# A nanobody against the helix and strand of a DUF4440 protein

The target is a DUF4440 domain-containing protein from Actinomycetota. The site spans a helix near its N-terminus, the loop leading into that helix, and a neighbouring strand.

Target sequence: MNDTKQSAEDLAILAQLNNDYVHSDQFNDVQRFSEFLAEDFIVQTPGVTRNREEFLEYIAKPRPFKDLAVHDVNIRILSDVALIHARATYTMLDDGVHQEALYTDTYQKREGTWVCVAACAIAPGA

Starting nanobody: DVQLVESGGGLVQPGGSLRLSCAASESSFIPSIMAWYRQGPGEQRELVAVIQTNGDAVYADSVKGRFTISRDNAKNMVYLLMSNLRPEDTAVYYCNRLNQTPWGQGTQVTVSS

A model of the two together, with the target as the first chain:
Amino acid sequence: MNDTKQSAEDLAILAQLNNDYVHSDQFNDVQRFSEFLAEDFIVQTPGVTRNREEFLEYIAKPRPFKDLAVHDVNIRILSDVALIHARATYTMLDDGVHQEALYTDTYQKREGTWVCVAACAIAPGA
Amino acid sequence: DVQLVESGGGLVQPGGSLRLSCAASESSFIPSIMAWYRQGPGEQRELVAVIQTNGDAVYADSVKGRFTISRDNAKNMVYLLMSNLRPEDTAVYYCNRLNQTPWGQGTQVTVSS
Repeated sequence: MNDTKQSAEDLAILAQLNNDYVHSDQFNDVQRFSEFLAEDFIVQTPGVTRNREEFLEYIAKPRPFKDLAVHDVNIRILSDVALIHARATYTMLDDGVHQEALYTDTYQKREGTWVCVAACAIAPGA
Repeated sequence: DVQLVESGGGLVQPGGSLRLSCAASESSFIPSIMAWYRQGPGEQRELVAVIQTNGDAVYADSVKGRFTISRDNAKNMVYLLMSNLRPEDTAVYYCNRLNQTPWGQGTQVTVSS
């Protein structure tokens, strides 16, 4: 088994998970999140920390934004941990203002499967 | 949706070189993470190389040291420079945003003396 081949496959998997995260966030896909968020998942955004269950409840509500897209994705695999850095853009439904945020999500390979253990975003205040 | 168009394939002798290109048919954006895949006769499609926006690249063992993936973000282009080609590199090559439909037509690379 060659570490380089494994890293390429892991990079592809992590990139797909990032796409799934973004899609699930925009379209209330609680089922998909439940498949790759770790049981001990936490998410931090300005002023708010949510655990897995609080986050899934939050995602189930109507999304206050549209046109969620991600840019400048950089995935760094650090052994069995991976960091996904990116810049998100979206438009707030209440005032039409275009927003962006930088985020770093942390994944861990547990029993051969990548799961999201943490997410952190810096976003403009609402 | 964005359609990716591969080009640059052809017939080449063992030891030769080719450069493949990948362009979006519309939109000025190539996705942040792009890959080249290949499918040989009677084989499943396999990942060849992956490149991120910042130029970081990872390669399959079978091509490491011989192939170089690169991108020109200003032109929205992704390339695969293939050097020291071998008969086993014969395949249809595809660029893709990591195993996402739709796939393009691909570009045929044939390595034969």

Every structure and outcome here comes from prediction, with nothing measured. Residues are numbered sequentially along each chain, not by an antibody scheme. Each variant is built on the running best, initially the starting nanobody, and compared with it.

## The CDR loops over the helix and strand

Q: What does Ile33→Phe/Leu98→Val do, in the binder's CDR1 and CDR3?

A: It comes out ahead in the prediction and becomes the running best. Ile33 rests on target Val73 and Ile75, and the larger Phe also reaches Leu11 and Ala15, bridging strand and helix. Val98 keeps leucine's contact with target Ala12 but gives up Ala15. The ring may fill space the shorter valine leaves, though neither substitution can be credited alone.

Elsewhere, binder Asn99 gains a hydrogen bond to the target's Ala12 backbone, and binder Leu47 and Val50 pick up target Glu9 and Ala8, respectively. Binder Ser32 loses its hydrogen bonds to the target backbone at Asp72 and Val73, along with its packing on Val73.

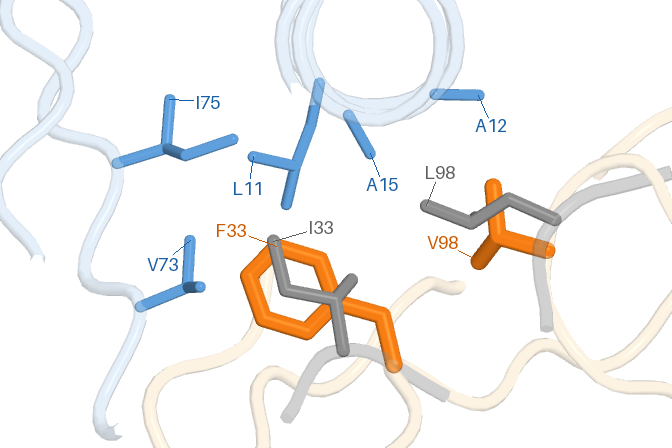
Ile33→Phe/Leu98→Val near target Leu11, Ala12, Ala15, Val73 and Ile75, with old side chains gray, new ones orange and target residues blue. In every panel, a dashed line is a polar contact in that particular model; the description keeps to bonds found in a majority of the models.

Q: How does Thr101→Gly fare in CDR3?

A: This variant comes out far behind in the prediction. Thr101 has no steady contact with the target, yet with glycine the binder cannot be placed reliably. The contacts do not explain this, though glycine's flexibility might unsettle the loop.

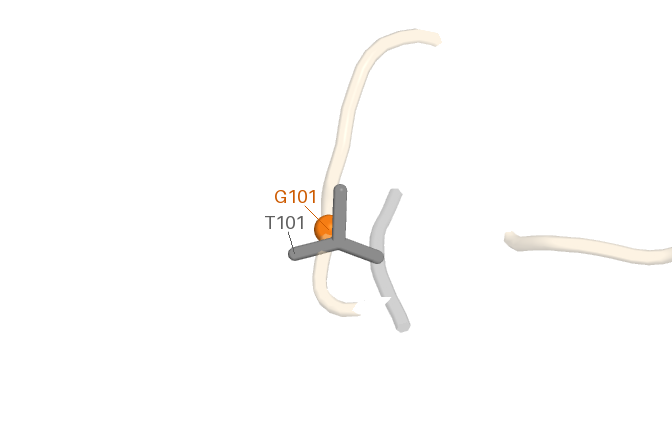
Thr101→Gly, with no target residue near enough to draw.

Q: What about Thr53→Pro in CDR2?

A: In the prediction, it comes out behind. Thr53 makes no lasting contact, while proline grazes target Val73 and binder Asn54 gains a hydrogen bond to target Asn74. Proline's restricted backbone may cost more than these additions return.

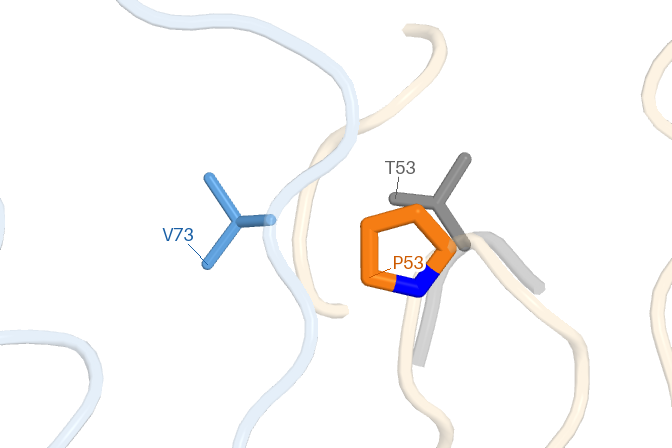
Thr53→Pro beside target Val73.

Q: Back in CDR3, what follows from Val98→Tyr?

A: The design comes out far behind in the prediction. Valine sits against target Ala12, whereas the tyrosine variant has no dependable pose. Both leucine and valine can be accommodated here, so a long, rigid ring may be too much against the helix.

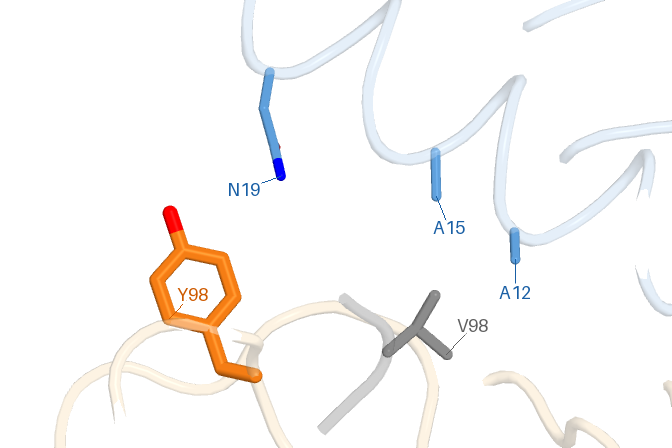
Val98→Tyr laid onto the earlier design's pose, near target Ala12, Ala15 and Asn19.

Q: What happens with Gln52→Leu/Asn54→His in CDR2?

A: Together they come out far behind in the prediction, leaving the binder's placement uncertain. Gln52 lies against target Leu11 and Ile75 and hydrogen bonds to the Ile75 backbone, while Asn54 only brushes target Asn74. Leucine's side chain cannot make that bond, a plausible cause, but the histidine may contribute too.

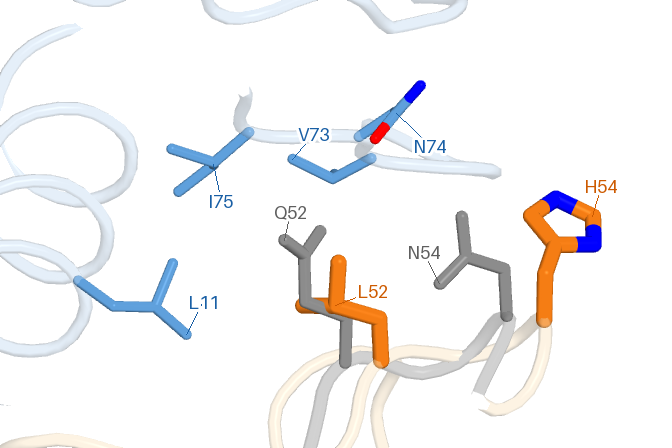
Gln52→Leu/Asn54→His with target Leu11, Val73, Asn74 and Ile75.

Q: Where does Phe33→Ala/Tyr59→His, in CDR1 and CDR2, leave the design?

A: It comes out far behind in the prediction, and no trustworthy pose emerges. Phe33 covers target Leu11, Ala15, Val73 and Ile75, whereas Tyr59 only skims target Thr4 and Ala8. Alanine probably leaves the hydrophobic patch unfilled, although its effect cannot be separated from that of His59.

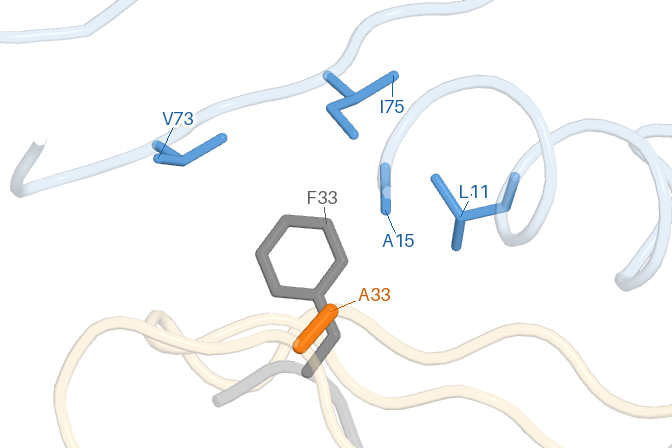
Phe33→Ala with target Leu11, Ala15, Val73 and Ile75.

## The start of the helix and the rim of the strand

Q: What does Val58→Ile, one extra carbon in CDR2, change?

A: The variant comes out behind in the prediction. Isoleucine meets the same target residues as valine, Ser7, Ala8 and Leu11, but binder Val50 loses its contact with Ala8. The added bulk may hold this face slightly away from the helix.

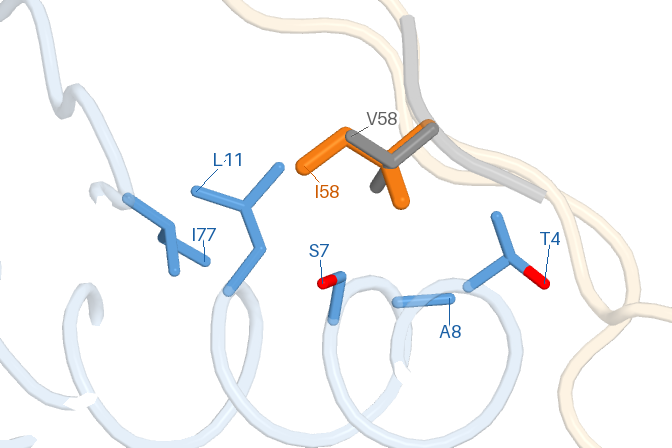
Val58→Ile among target Thr4, Ser7, Ala8, Leu11 and Ile77.

Q: How does Pro31→Glu in CDR1 compare?

A: It comes out ahead in the prediction, and Glu31 joins the running best. Proline has no stable partner on the target, while glutamate hydrogen bonds to target His71. A carboxylate suits a histidine neighbour, though freeing the backbone from proline may also help.

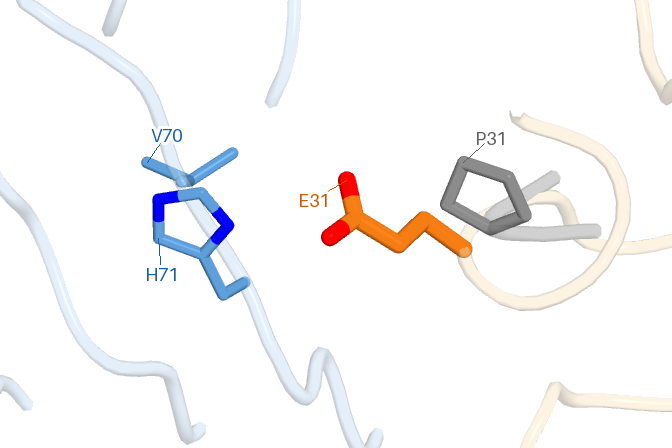
Pro31→Glu near target Val70 and His71.

Q: Returning to CDR2, what does Val58→Gly do?

A: This one comes out far ahead in the prediction and is carried forward. Valine at this stage presses on target Gln6, Ser7, Ala8 and Leu11, which glycine hardly touches, and binder Gln52 also loses its packing on Leu11. In exchange, the backbone of binder Tyr59 hydrogen bonds to the backbones of target Gln6 and Ala8. Removing the side chain seems to let the main chains approach and pair, so even a residue with many contacts can be in the way.

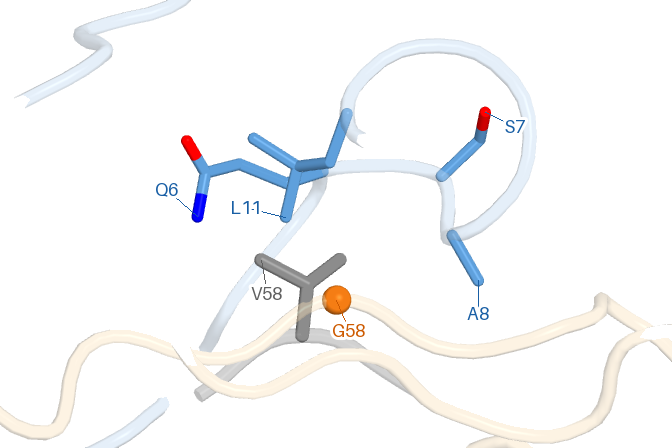
Val58→Gly with target Gln6, Ser7, Ala8 and Leu11.

Q: And Gly58→Tyr, at the same position?

A: Tyrosine comes out behind in the prediction. Where glycine makes only glancing contact, the ring lies against target Ser7, Ala8, Leu11 and Ile77, and binder Gln52 regains Leu11. However, the backbone bonds from binder Tyr59 disappear, supporting the idea that main-chain pairing is worth more here than side-chain packing.

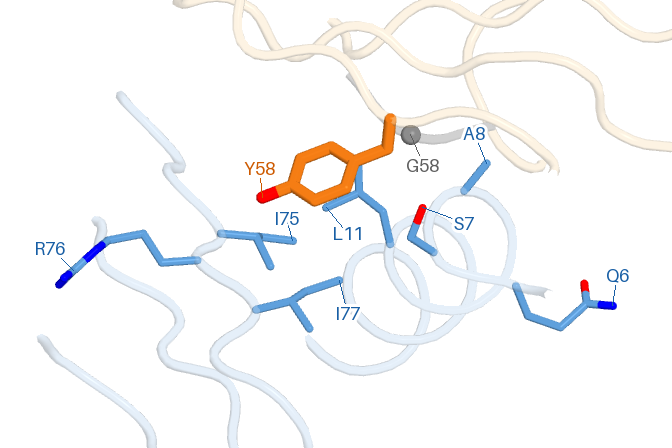
Gly58→Tyr with target Gln6, Ser7, Ala8, Leu11, Ile75, Arg76 and Ile77.

## The hydrophobic middle of the site

Q: What is the effect of Phe33→Tyr/Tyr59→His?

A: The combination comes out far behind in the prediction. Tyr33 keeps the contacts Phe now makes with target Ala15, Val73 and Ile75, and adds hydrogen bonds to the Val73 and Ile75 backbones. Binder Asn99 also gains a bond to target Gln16. His59, though, loses the backbone pairing and merely grazes target Gln6, Ser7 and Ala8. That loss, or the cost of burying a hydroxyl at position 33, may outweigh the new bonds.

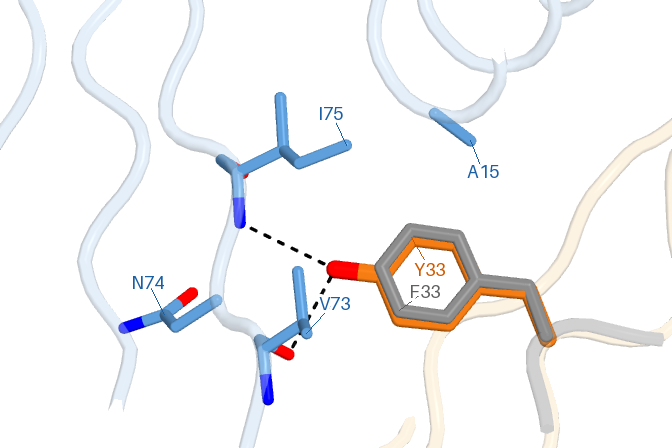
Phe33→Tyr with target Ala15, Val73, Asn74 and Ile75.

Q: What does Phe33→Asn do by itself?

A: It comes out far behind in the prediction, without a reliable placement on the target. A small polar amide replaces the ring that covers target Ala15, Val73 and Ile75. Because nothing else changes, this is the clearest sign that the patch favors a sizeable hydrophobic side chain.

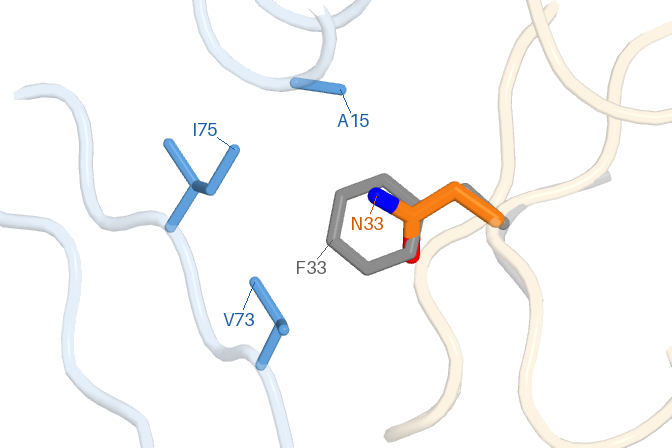
Phe33→Asn laid onto the earlier design's pose, near target Ala15, Val73 and Ile75.

Q: How does CDR2 respond to Val50→Gln/Tyr59→Phe?

A: In the prediction, the variant comes out far behind. Gln50 touches target Ala8 and Leu11 just as valine does, and Phe59 retains the backbone bonds to target Gln6 and Ala8, so the contacts offer no explanation. A polar amide on a nonpolar surface could be responsible, as could the missing tyrosine hydroxyl.

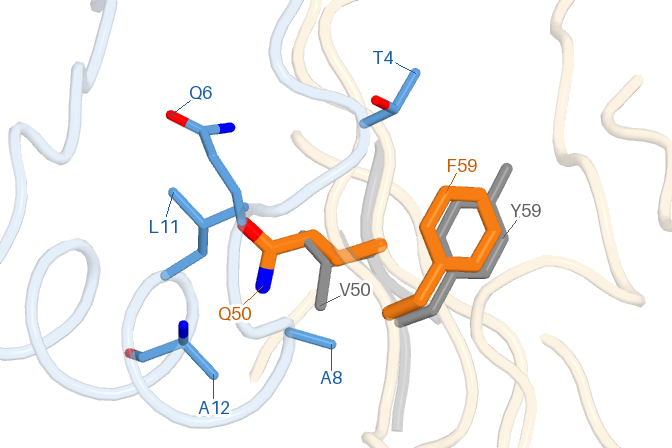
Val50→Gln/Tyr59→Phe with target Thr4, Gln6, Ala8, Leu11 and Ala12.

Q: What about Val50→Asp alone?

A: Aspartate comes out far behind in the prediction, and the pose becomes uncertain. Valine nestles against target Ala8 and Leu11, whose side chains offer nothing to a buried charge. A preference for nonpolar chemistry at position 50 would fit both this variant and the one carrying glutamine.

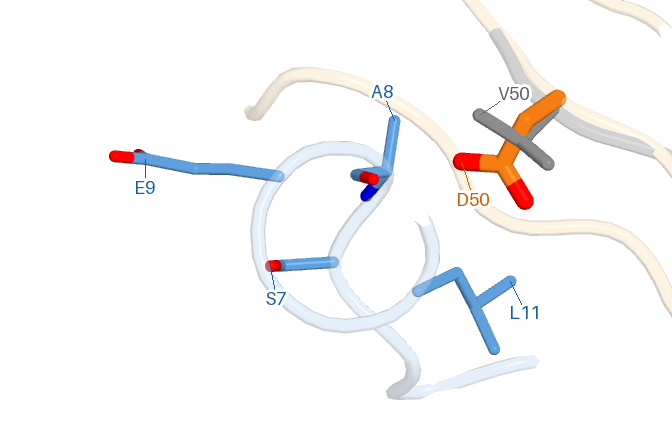
Val50→Asp laid onto the earlier design's pose, near target Ser7, Ala8, Glu9 and Leu11.

## Around the CDR2 turn

Q: What comes of Asp56→Gly?

A: It comes out about level in the prediction, so the running best keeps Asp56. Aspartate lightly touches target Gln6 and Asn74, and glycine brushes only Gln6. The side chain appears to contribute little.

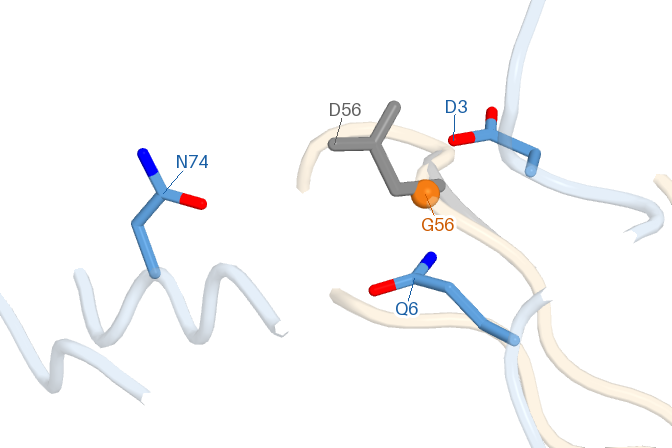
Asp56→Gly near target Asp3, Gln6 and Asn74.

Q: Next door, how does Ala57→Gln fare?

A: The prediction puts it roughly even, and Ala57 stays. A hydrogen bond from alanine's backbone to target Gln6 gives way to one between glutamine and target Lys5. The exchange of polar contacts may simply cancel out.

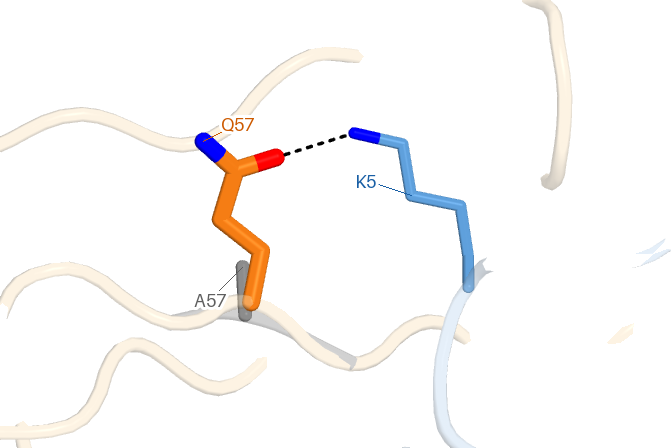
Ala57→Gln beside target Lys5.

Q: What does Asn54→Thr do?

A: This substitution comes out about level in the prediction and is not kept. Asn54 by now hydrogen bonds to target Asn74, whereas threonine finds no steady partner. The bond may be worth little because water can satisfy the same groups.

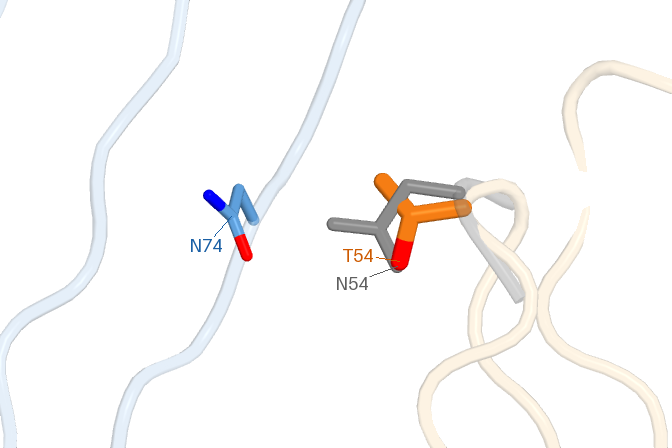
Asn54→Thr beside target Asn74.

## The whole interface

The overall best carries Pro31→Glu/Ile33→Phe/Val58→Gly/Leu98→Val. It comes out far ahead of the starting nanobody in the prediction, with a confidently modelled interface.

Final sequence: DVQLVESGGGLVQPGGSLRLSCAASESSFIESFMAWYRQGPGEQRELVAVIQTNGDAGYADSVKGRFTISRDNAKNMVYLLMSNLRPEDTAVYYCNRVNQTPWGQGTQVTVSS

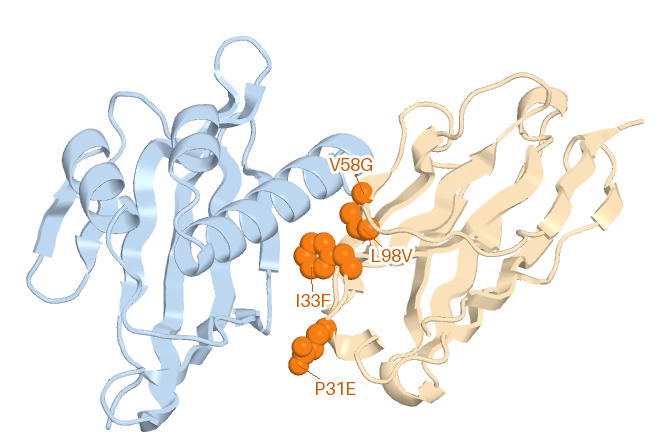
The final complex, with the target pale blue, the binder pale orange and side chains that differ from the start as orange spheres.

The predictions favor nonpolar side chains across the middle of this site. Binder Phe33 spans target Ala15, Val73 and Ile75, binder Val50 covers target Ala8 and Leu11, and framework Leu47 also meets Ala8. In CDR3, a compact Val98 rests on target Ala12, with binder Asn99 bonded to that residue's backbone.

They also favor close contact with the target's main chain. Glycine at binder position 58 appears to let Tyr59 pair with target Gln6 and Ala8, while binder Gln52 bonds to the target's Ile75 backbone. Glutamate is preferred to proline at position 31, although its bond to target His71 is not among the final design's steady contacts. Binder positions 54, 56 and 57 each tolerate the one substitution tried.

On the binder, the predictions argue against a small polar residue at 33, a negative charge at 50, bulk at 58, a large ring at 98, proline at 53 and glycine at 101. They favor keeping the hydrophobic fit and backbone pairing intact over adding contacts at their expense.